Designing an antibody Fv against a Streptomyces RelE/ParE family toxin

A lone phenylalanine is the only aromatic residue in the binding site on this target, a type II toxin-antitoxin system toxin of the RelE/ParE family from Streptomyces. It sits on a strand, beside helices that carry leucines, alanines and acidic side chains.

Target sequence: MPKNRRRALVTFHETAERQLAALADDDLARLDPVLDAIADAPDIGRPLRDSPLREYQQNSVRVIYYATTLGTIIVVAYVEV

Starting Fv: VH: EVQLVESGGGLVQPGGSLRLSCAASEFTIDDYWMSWVRQAPGKGLEWVSVIRPTGSTYYADSVKGRFTISRDSSKNTLYLQMNSLRAEDTAVYYCARGNGRQPFAYWGQGTLVTVSS VL: DIQMTQPPSPLFASVGDRVTITCRASQSVSVFLAWYQQKPGKAPKLLIYKASKLQSGVPSRFSGSGSETEFTLTISSLQPDDFATYYCQQGGYQSSTFGQGTKVEIK

Folding the sequences together gives this model.
């Protein structure tokens, strides 16, 4: 039973927000578990070279994101569902 | 037809505990975002907690550390364990089914929790 | 948390009026905003989701518009059944917030 969540706050860059707005409901639902995984462990994605960005892919869903220095906030930059 | 039926409300003293249940029918609760939403008498709606298909849980700041959402798949039932209850927790508690970030298309009729000395 | 602000209650109107209720978010919620109707002693009823999509079974006189931080629920011709309290709600991935509600009362 988790208290004092180590889960990061998930936020979205303008580009990702436009992508979310265009997704069908079923595709939005497929994104949910991927974002949950990133929020639970912000370092789960592989680092992209010479960049604070990370890439995480699961079940044909790909997310590009970065975490703030403290790892408390995730900024989703791009999604591909 | 989809139905959600809350139970377990009642009168409890401050500092006490109570467990609410929400029995679901005509769908599998594990497949949806299941939430608790409360409404103090004469006041507006306040989201309390969610459990997702993945099992991930999230809470409003006002209840973090005191309330625990859970589910029992074999009984198709959602739970809210409420500990360290305070007078401001007095409300009708609704169980609601969501789909992703939006919306609550299905609601129960609510169960009243009264926290009073 | 994202704060959702609605106009103060009550909003007085007559049958046949065009009624608009606004909802402002403290930061962008994209299009992930829903509108609910609630009558005393009853659970809320979903009217609009994704800012502008009409829920099945909801009369077409209800409509929603807006994006980002500014949203509007419109009732094109108020009916007697529409006197109720209306809530907006933002749906985040990790939390959700409701506006404080706007009660539509008979003038």
């Amino acid at each position: 039973m988790p208290k004092n969540r180590r889960r990061a706050l998930v936020t979205f860059h303008e580009t990702a927000e436009r992508q979310l707005a265009a997704l069908a409901d079923d595709d939005l639902a497929r994104l949910d578990p991927v974002l949950d995984a990133i929020a639970d462990a912000p370092d789960i994605g592989r680092p992209l070279r010479d960049s604070p960005l990370r890439e995480y892919q699961q079940n044909s869903v790909r997310v590009i994101y970065y975490a703030t220095t403290l790892g408390t906030i995730i900024v989703v930059a791009y999604v591909e569902v | 037809e989809v139905q959600l039926v809350e139970s377990g409300g009642g009168l409890v003293q401050p500092g006490g505990s109570l467990r609410l249940s929400c029995a679901a029918s005509e769908f599998t609760i594990d497949d949806y975002w299941m939430s608790w939403v409360r409404q103090a008498p004469g006041k507006g709606l306040e989201w309390v907690s969610v459990i997702r298909p993945t099992g991930s849980t999230y809470y409003a700041d006002s209840v973090k550390g005191r309330f625990t959402i859970s589910r029992d798949s074999s009984k198709n039932t959602l739970y809210l364990q409420m500990n360290s209850l305070r007078a401001e927790d007095t409300a009708v508690y609704y169980c609601a089914r969501g789909n992703g970030r939006q919306p609550f298309a299905y609601w129960g009729q609510g169960t009243l929790v009264t926290v009073s000395s | 948390d994202i704060q959702m602000t609605q106009p103060p209650s009550p909003l007085f109107a007559s049958v046949g009026d065009r009624v608009t209720i606004t909802c402002r978010a403290s930061q962008s919620v994209s299009v992930f905003l829903a509108w609910y109707q609630q009558k005393p002693g009853k659970a809320p009823k979903l009217l609009i989701y994704k800012a502008s999509k009409l829920q099945s079974g909801v009369p077409s006189r209800f409509s929603g518009s807006g994006s980002e931080t500014e949203f509007t629920l419109t009732i094109s011709s108020l009916q007697p059944d529409d006197f109720a309290t209306y809530y907006c709600q933002q749906g985040g991935y990790q939390s959700s917030t409701f506006g404080q509600g706007t009660k539509v009362e008979i003038k």

Numbering runs sequentially along each chain. Binder residues are marked VH or VL, and the parent is the best design at the time of each trial. All structures and outcomes here are computed predictions about the interface, not measurements.

Trial 1. The replacements are VH tyrosine 58 to phenylalanine, VH arginine 101 to tyrosine and VL tyrosine 93 to asparagine. VH Tyr58 in CDR-H2 rests against target Arg7, VH Arg101 in CDR-H3 forms a salt bridge with target Glu17, and VL Tyr93 in CDR-L3 lies against target Phe12, Asp32 and Leu35. Per the model, the combination probably lowers affinity. No reliable pose emerges. Removing a ring from a largely hydrophobic patch is a plausible cause, but the replacements cannot be judged separately.

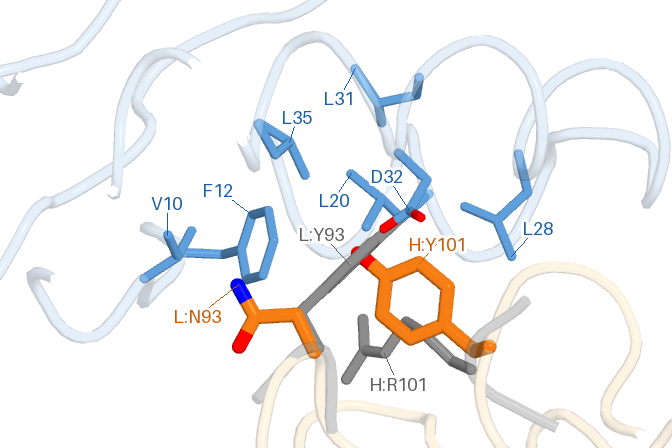
VL Tyr93 to asparagine and VH Arg101 to tyrosine near target Phe12, Leu20, Asp32 and Leu35, with old side chains gray, new ones orange and target residues blue. Here and below, any dashes link polar atoms that lie close in one sampled model; the discussion ignores those that don't recur across predictions.

Trial 2. Consider VH arginine 101 to histidine alone, at the residue that pairs with target Glu17. Relative to the parent, predicted affinity is neither raised nor lowered to any clear degree. The pose is uncertain, so the result only hints that this salt bridge is dispensable. The parent stays.

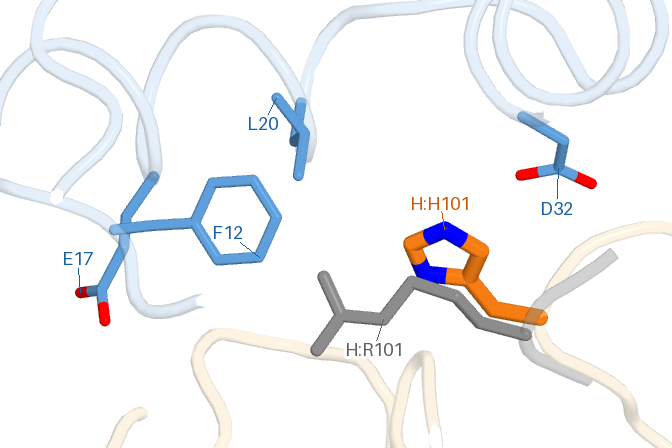
VH Arg101 to histidine, with target Phe12, Glu17, Leu20 and Asp32.

Trial 3. VL phenylalanine 32 to leucine changes a CDR-L1 ring that nestles against target Leu20 and Leu28. With this replacement, predicted affinity decreases. The model cannot place the variant confidently. Leucine is also hydrophobic, so the broad, flat face of the ring may be what suits this pair of leucines.

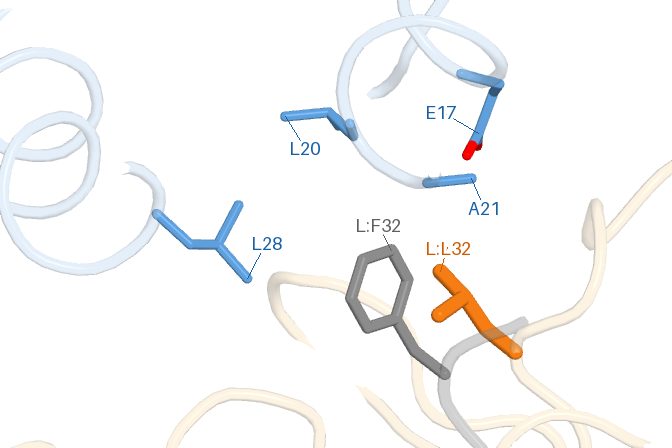
VL Phe32 to leucine, with target Glu17, Leu20, Ala21 and Leu28.

Trial 4. VH aspartate 30 to serine in CDR-H1, VH glycine 98 to alanine in CDR-H3 and VL serine 95 to threonine in CDR-L3 all alter residues without steady target contact. Engineered into the parent, they roughly preserve predicted binding. The new side chains also stay off the target, while VH Trp33 loses its hydrogen bond to target Asp32 and VH Arg101 its bridge to target Glu17. None is carried forward.

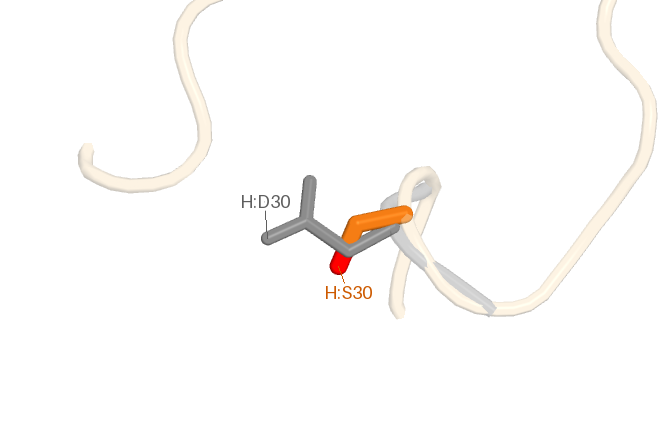
VH Asp30 to serine, with no target residue near enough to draw.

Trial 5. VH arginine 52 to lysine changes a CDR-H2 residue that leans on target Asp36 and forms a salt bridge with it. Per the model, this probably leaves affinity about where it is. Lysine bridges to target Asp32 and Asp36, neighbors one helical turn apart, but the VH Arg101 bridge to target Glu17 disappears. Retaining the positive charge seems to be enough to break even, and the parent stays.

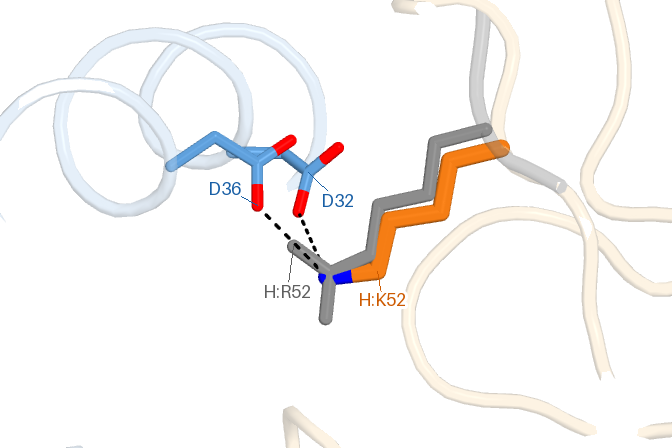
VH Arg52 to lysine, with target Asp32 and Asp36.

Trial 6. Consider VL valine 31 to proline, at a CDR-L1 position that touches target Ala21. Relative to the parent, modelled affinity is lowered. There is no dependable pose to inspect. Proline restricts the backbone and lacks an amide hydrogen, so it may distort the loop that presents VL Phe32.

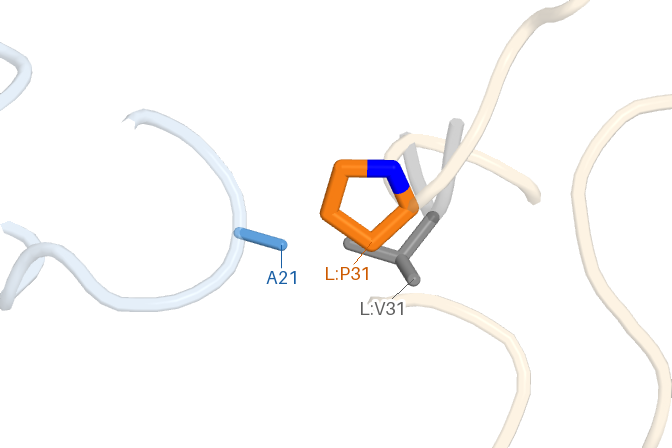
VL Val31 to proline, with target Ala21.

Trial 7. VH asparagine 99 to tyrosine comes with VL tyrosine 93 to phenylalanine. VH Asn99 in CDR-H3 has no steady contact, while VL Tyr93 lies against target Phe12, Asp32 and Leu35. With these replacements, predicted affinity increases greatly, and this design becomes the parent. VH Tyr99 hydrogen-bonds to target Asp26 and covers it and Ala29. VL Phe93 meets target Val10, Asp32, Leu35 and Asp36, and VH Arg101 leaves target Glu17. The tyrosine adds contact surface, and phenylalanine may spare the cost of burying a hydroxyl, but neither can be credited alone.

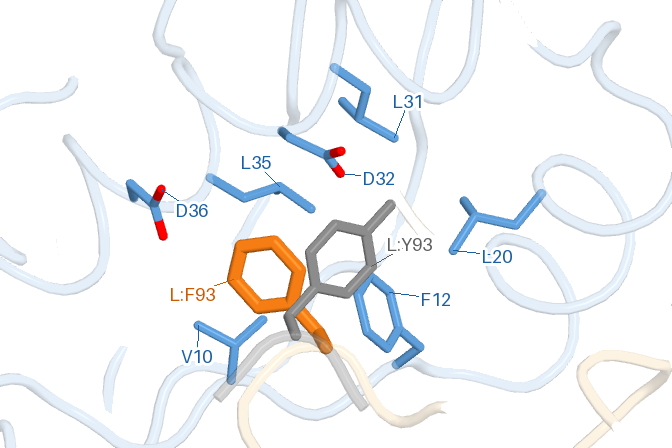
VL Tyr93 to phenylalanine, with target Val10, Phe12, Asp32, Leu35 and Asp36 among the residues drawn.

Trial 8. VH arginine 101 to histidine now replaces a side chain that only grazes target Phe12, Leu20 and Asp32. Engineered into this parent, it loosens predicted binding. Histidine settles against target Leu28, while VL Phe93 loses touch with target Val10 and Asp36. The cost may come from unsettling that nearby ring.

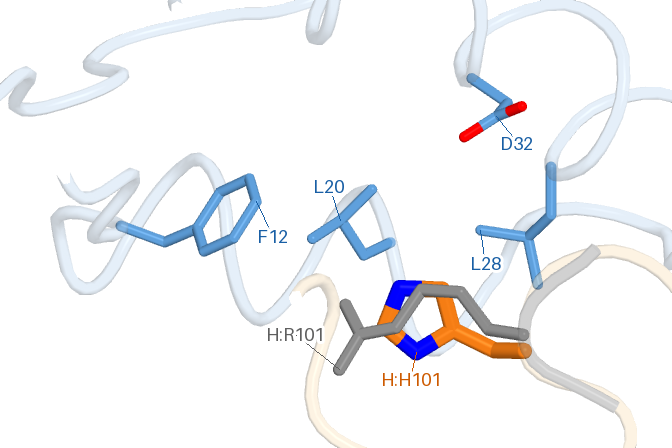
VH Arg101 to histidine, with target Phe12, Leu20, Leu28 and Asp32.

Trial 9. VH arginine 52 to threonine changes the residue that forms a salt bridge with target Asp36. Per the model, this probably lowers affinity by a wide margin. Threonine keeps a hydrogen bond to target Asp36, and VH Arg101 gains a bridge to target Asp32. However, VH Trp33 loses its hydrogen bond to target Asp32, VH Thr54 its contact with target Pro33, and VH Thr57 its backbone hydrogen bond to target Arg7. A long, positive side chain appears to hold CDR-H2 against this acidic helix.

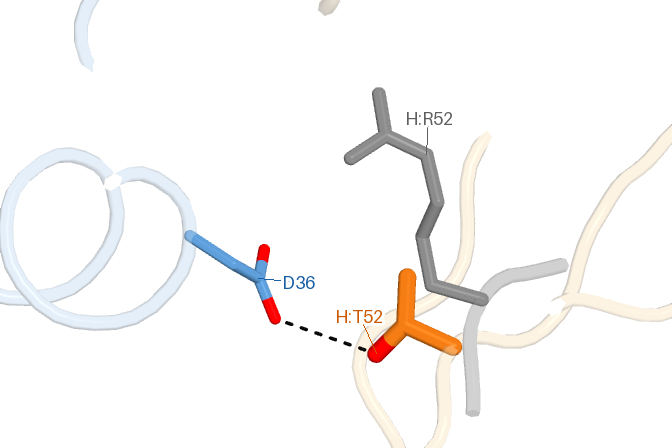
VH Arg52 to threonine, with target Asp36.

Trial 10. Consider VH glycine 98 to alanine alone, at a position without steady target contact. Relative to the parent, predicted affinity is raised, and the replacement is carried forward. Alanine stays off the target too, so contacts do not explain the gain. It may steady CDR-H3 beside VH Tyr99, which was absent when the same replacement formed part of the neutral set in trial 4.

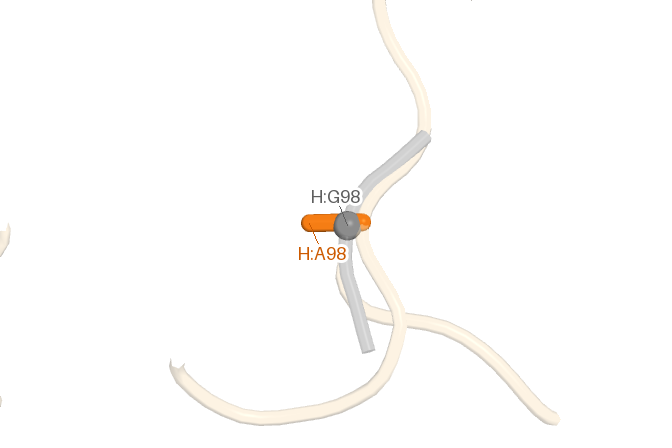
VH Gly98 to alanine, with no target residue within drawing range.

Trial 11. VH arginine 52 to lysine again alters the residue that lies against target Asp36 and pairs with its charge. With this replacement, predicted affinity decreases. Lysine contacts and bridges target Asp32 and Asp36, VH Tyr58 reaches target Asp36, and VL Phe32 reaches target Ala21. Yet hydrogen bonds vanish from VH Trp33 to target Asp32, from VH Thr54 to target Asp36, and from VL Lys50 to the backbone of target Leu23. In this parent, those losses apparently outweigh the gains.

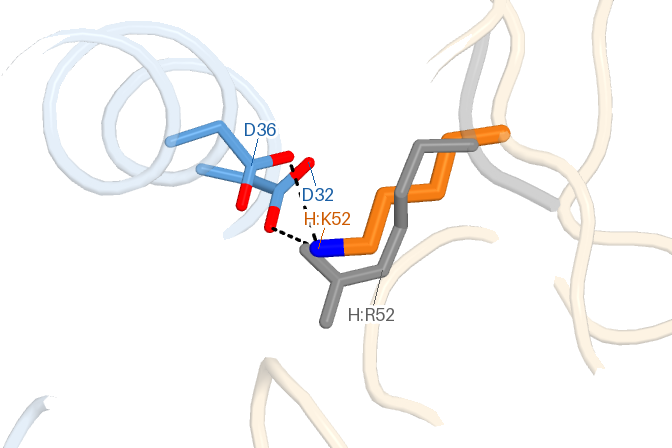
VH Arg52 to lysine, beside target Asp32 and Asp36.

Trial 12. VH arginine 101 to histidine replaces a residue now brushing target Phe12, Leu20, Leu28 and Asp32. Engineered into the parent, it loosens modelled binding. Histidine rests on target Leu28 and hydrogen-bonds to target Asp32, but VL Phe93 parts from target Phe12. As in trial 8, histidine in this spot seems to gain contact at the ring's expense.

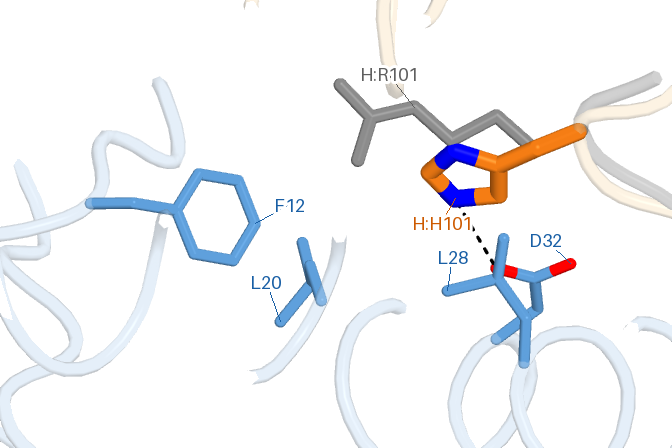
VH Arg101 to histidine, near target Phe12, Leu20, Leu28 and Asp32.

Trial 13. VH arginine 101 to histidine is joined in CDR-H3 by VH glutamine 102 to methionine and VH proline 103 to leucine. VH Arg101 makes the same glancing contacts, VH Gln102 touches and hydrogen-bonds to target Asp25, and VH Pro103 has no steady contact. Per the model, the combination probably boosts affinity, and it becomes the parent. The pose shifts, and VH His101 takes over the contact and hydrogen bond with target Asp25, which VH Tyr99 now touches too. VH Met102 and Leu103 make no lasting contact. VH Arg52 switches from target Asp36 to Asp32, VH Ser56 hydrogen-bonds to target Asp36, and VH Trp33 loses its hydrogen bond to target Asp32. Histidine alone hurt this same parent, so the neighboring replacements probably reshape the loop and give it a different partner.

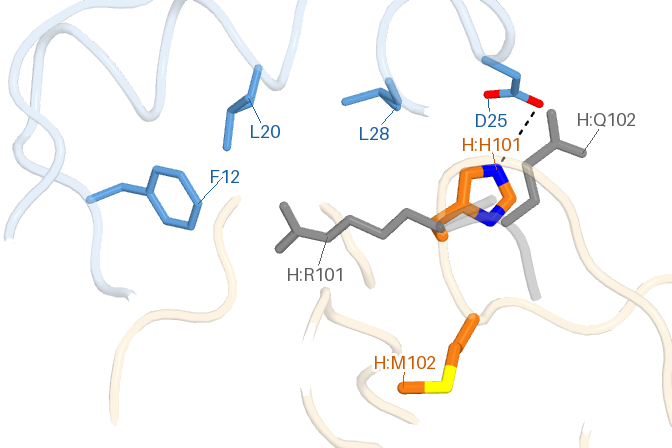
VH Arg101 to histidine and VH Gln102 to methionine, with target Phe12, Leu20, Asp25 and Leu28.

Trial 14. Consider VH arginine 52 to lysine, with the arginine now lying against target Asp32 and forming a salt bridge to it. Relative to the parent, computed affinity is raised, and lysine is carried forward. It keeps those contacts and bridges to target Asp36 as well, while VH Thr54 meets target Pro33 and VH Tyr58 meets target Asp36. Lysine spans the same aspartates in trials 5 and 11, so the likely difference is that the shifted pose lets it do so without sacrificing other contacts.

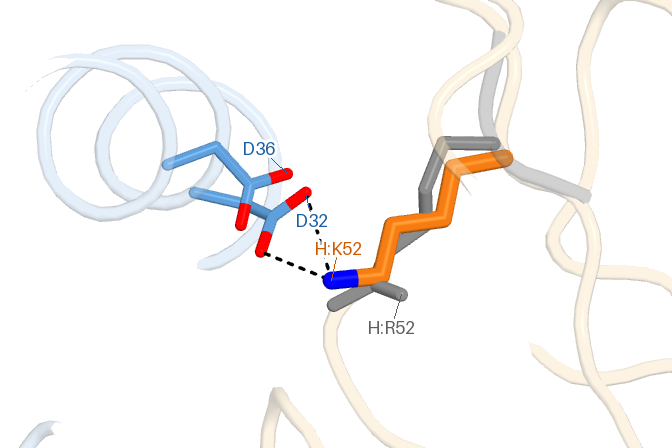
VH Arg52 to lysine, shown with target Asp32 and Asp36.

Trial 15. The replacements are VH threonine 57 to isoleucine, VL valine 31 to lysine and VL phenylalanine 93 to tryptophan. VH Thr57 makes a backbone hydrogen bond to target Arg7, VL Val31 touches target Ala21, and VL Phe93 lies against target Phe12, Asp32 and Leu35. With these replacements, predicted affinity decreases, and the parent stays. VH Ile57 and VL Lys31 retain the old contacts, while VL Trp93 keeps target Phe12 and Asp32 but trades Leu35 for Leu20 and Leu28. The larger ring may fit less well, though either other replacement could be responsible.

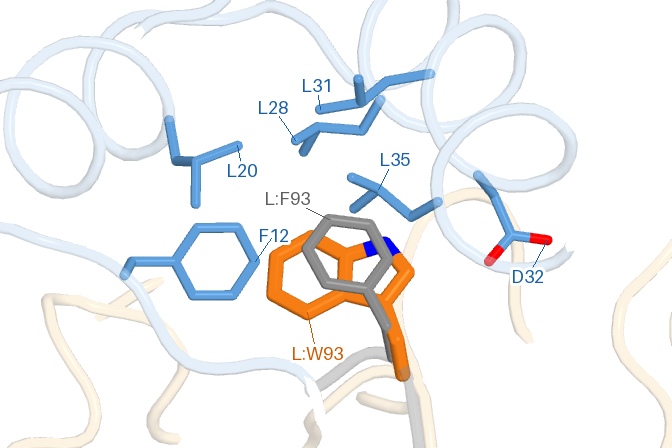
VL Phe93 to tryptophan, with target Phe12, Leu20, Leu28, Leu31, Asp32 and Leu35.

The best design is the one from trial 14, with a confidently modelled interface and predicted binding far better than at the start. It carries VH Lys52, Ala98, Tyr99, His101, Met102 and Leu103, along with VL Phe93.

Final Fv: VH: EVQLVESGGGLVQPGGSLRLSCAASEFTIDDYWMSWVRQAPGKGLEWVSVIKPTGSTYYADSVKGRFTISRDSSKNTLYLQMNSLRAEDTAVYYCARAYGHMLFAYWGQGTLVTVSS VL: DIQMTQPPSPLFASVGDRVTITCRASQSVSVFLAWYQQKPGKAPKLLIYKASKLQSGVPSRFSGSGSETEFTLTISSLQPDDFATYYCQQGGFQSSTFGQGTKVEIK

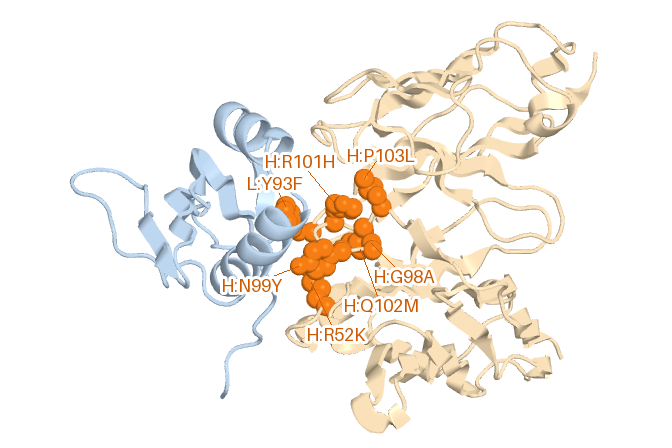
The whole final complex, with the target pale blue, the binder pale orange and side chains that differ from the start as orange spheres.

The predictions favor aromatic rings on the target's hydrophobic surface: phenylalanine at VL 32 against target Leu20 and Leu28, and at VL 93 against target Phe12 and Leu35. Target Asp32 and Asp36 call for a long, positive side chain at VH 52, with lysine preferred only after CDR-H3 is remodelled. Target Asp25 and Asp26 suit hydrogen-bonding rings, namely VH Tyr99 and His101, the latter in company with VH Met102 and Leu103. Alanine at VH 98 appears to help indirectly. Contacts present from the start but never tested directly include the VL Lys50 salt bridge to target Asp25 and the VL Gln94 hydrogen bonds to the backbone of target Ala8 and Val10.

The predictions argue against threonine at VH 52, leucine at VL 32, proline at VL 31 and histidine introduced alone at VH 101. Asparagine and tryptophan at VL 93 are suspect, though each appears only in a combination. The favored design does without the original salt bridge to target Glu17, although VL Glu68 sits near that like charge, a possible liability that remains untested.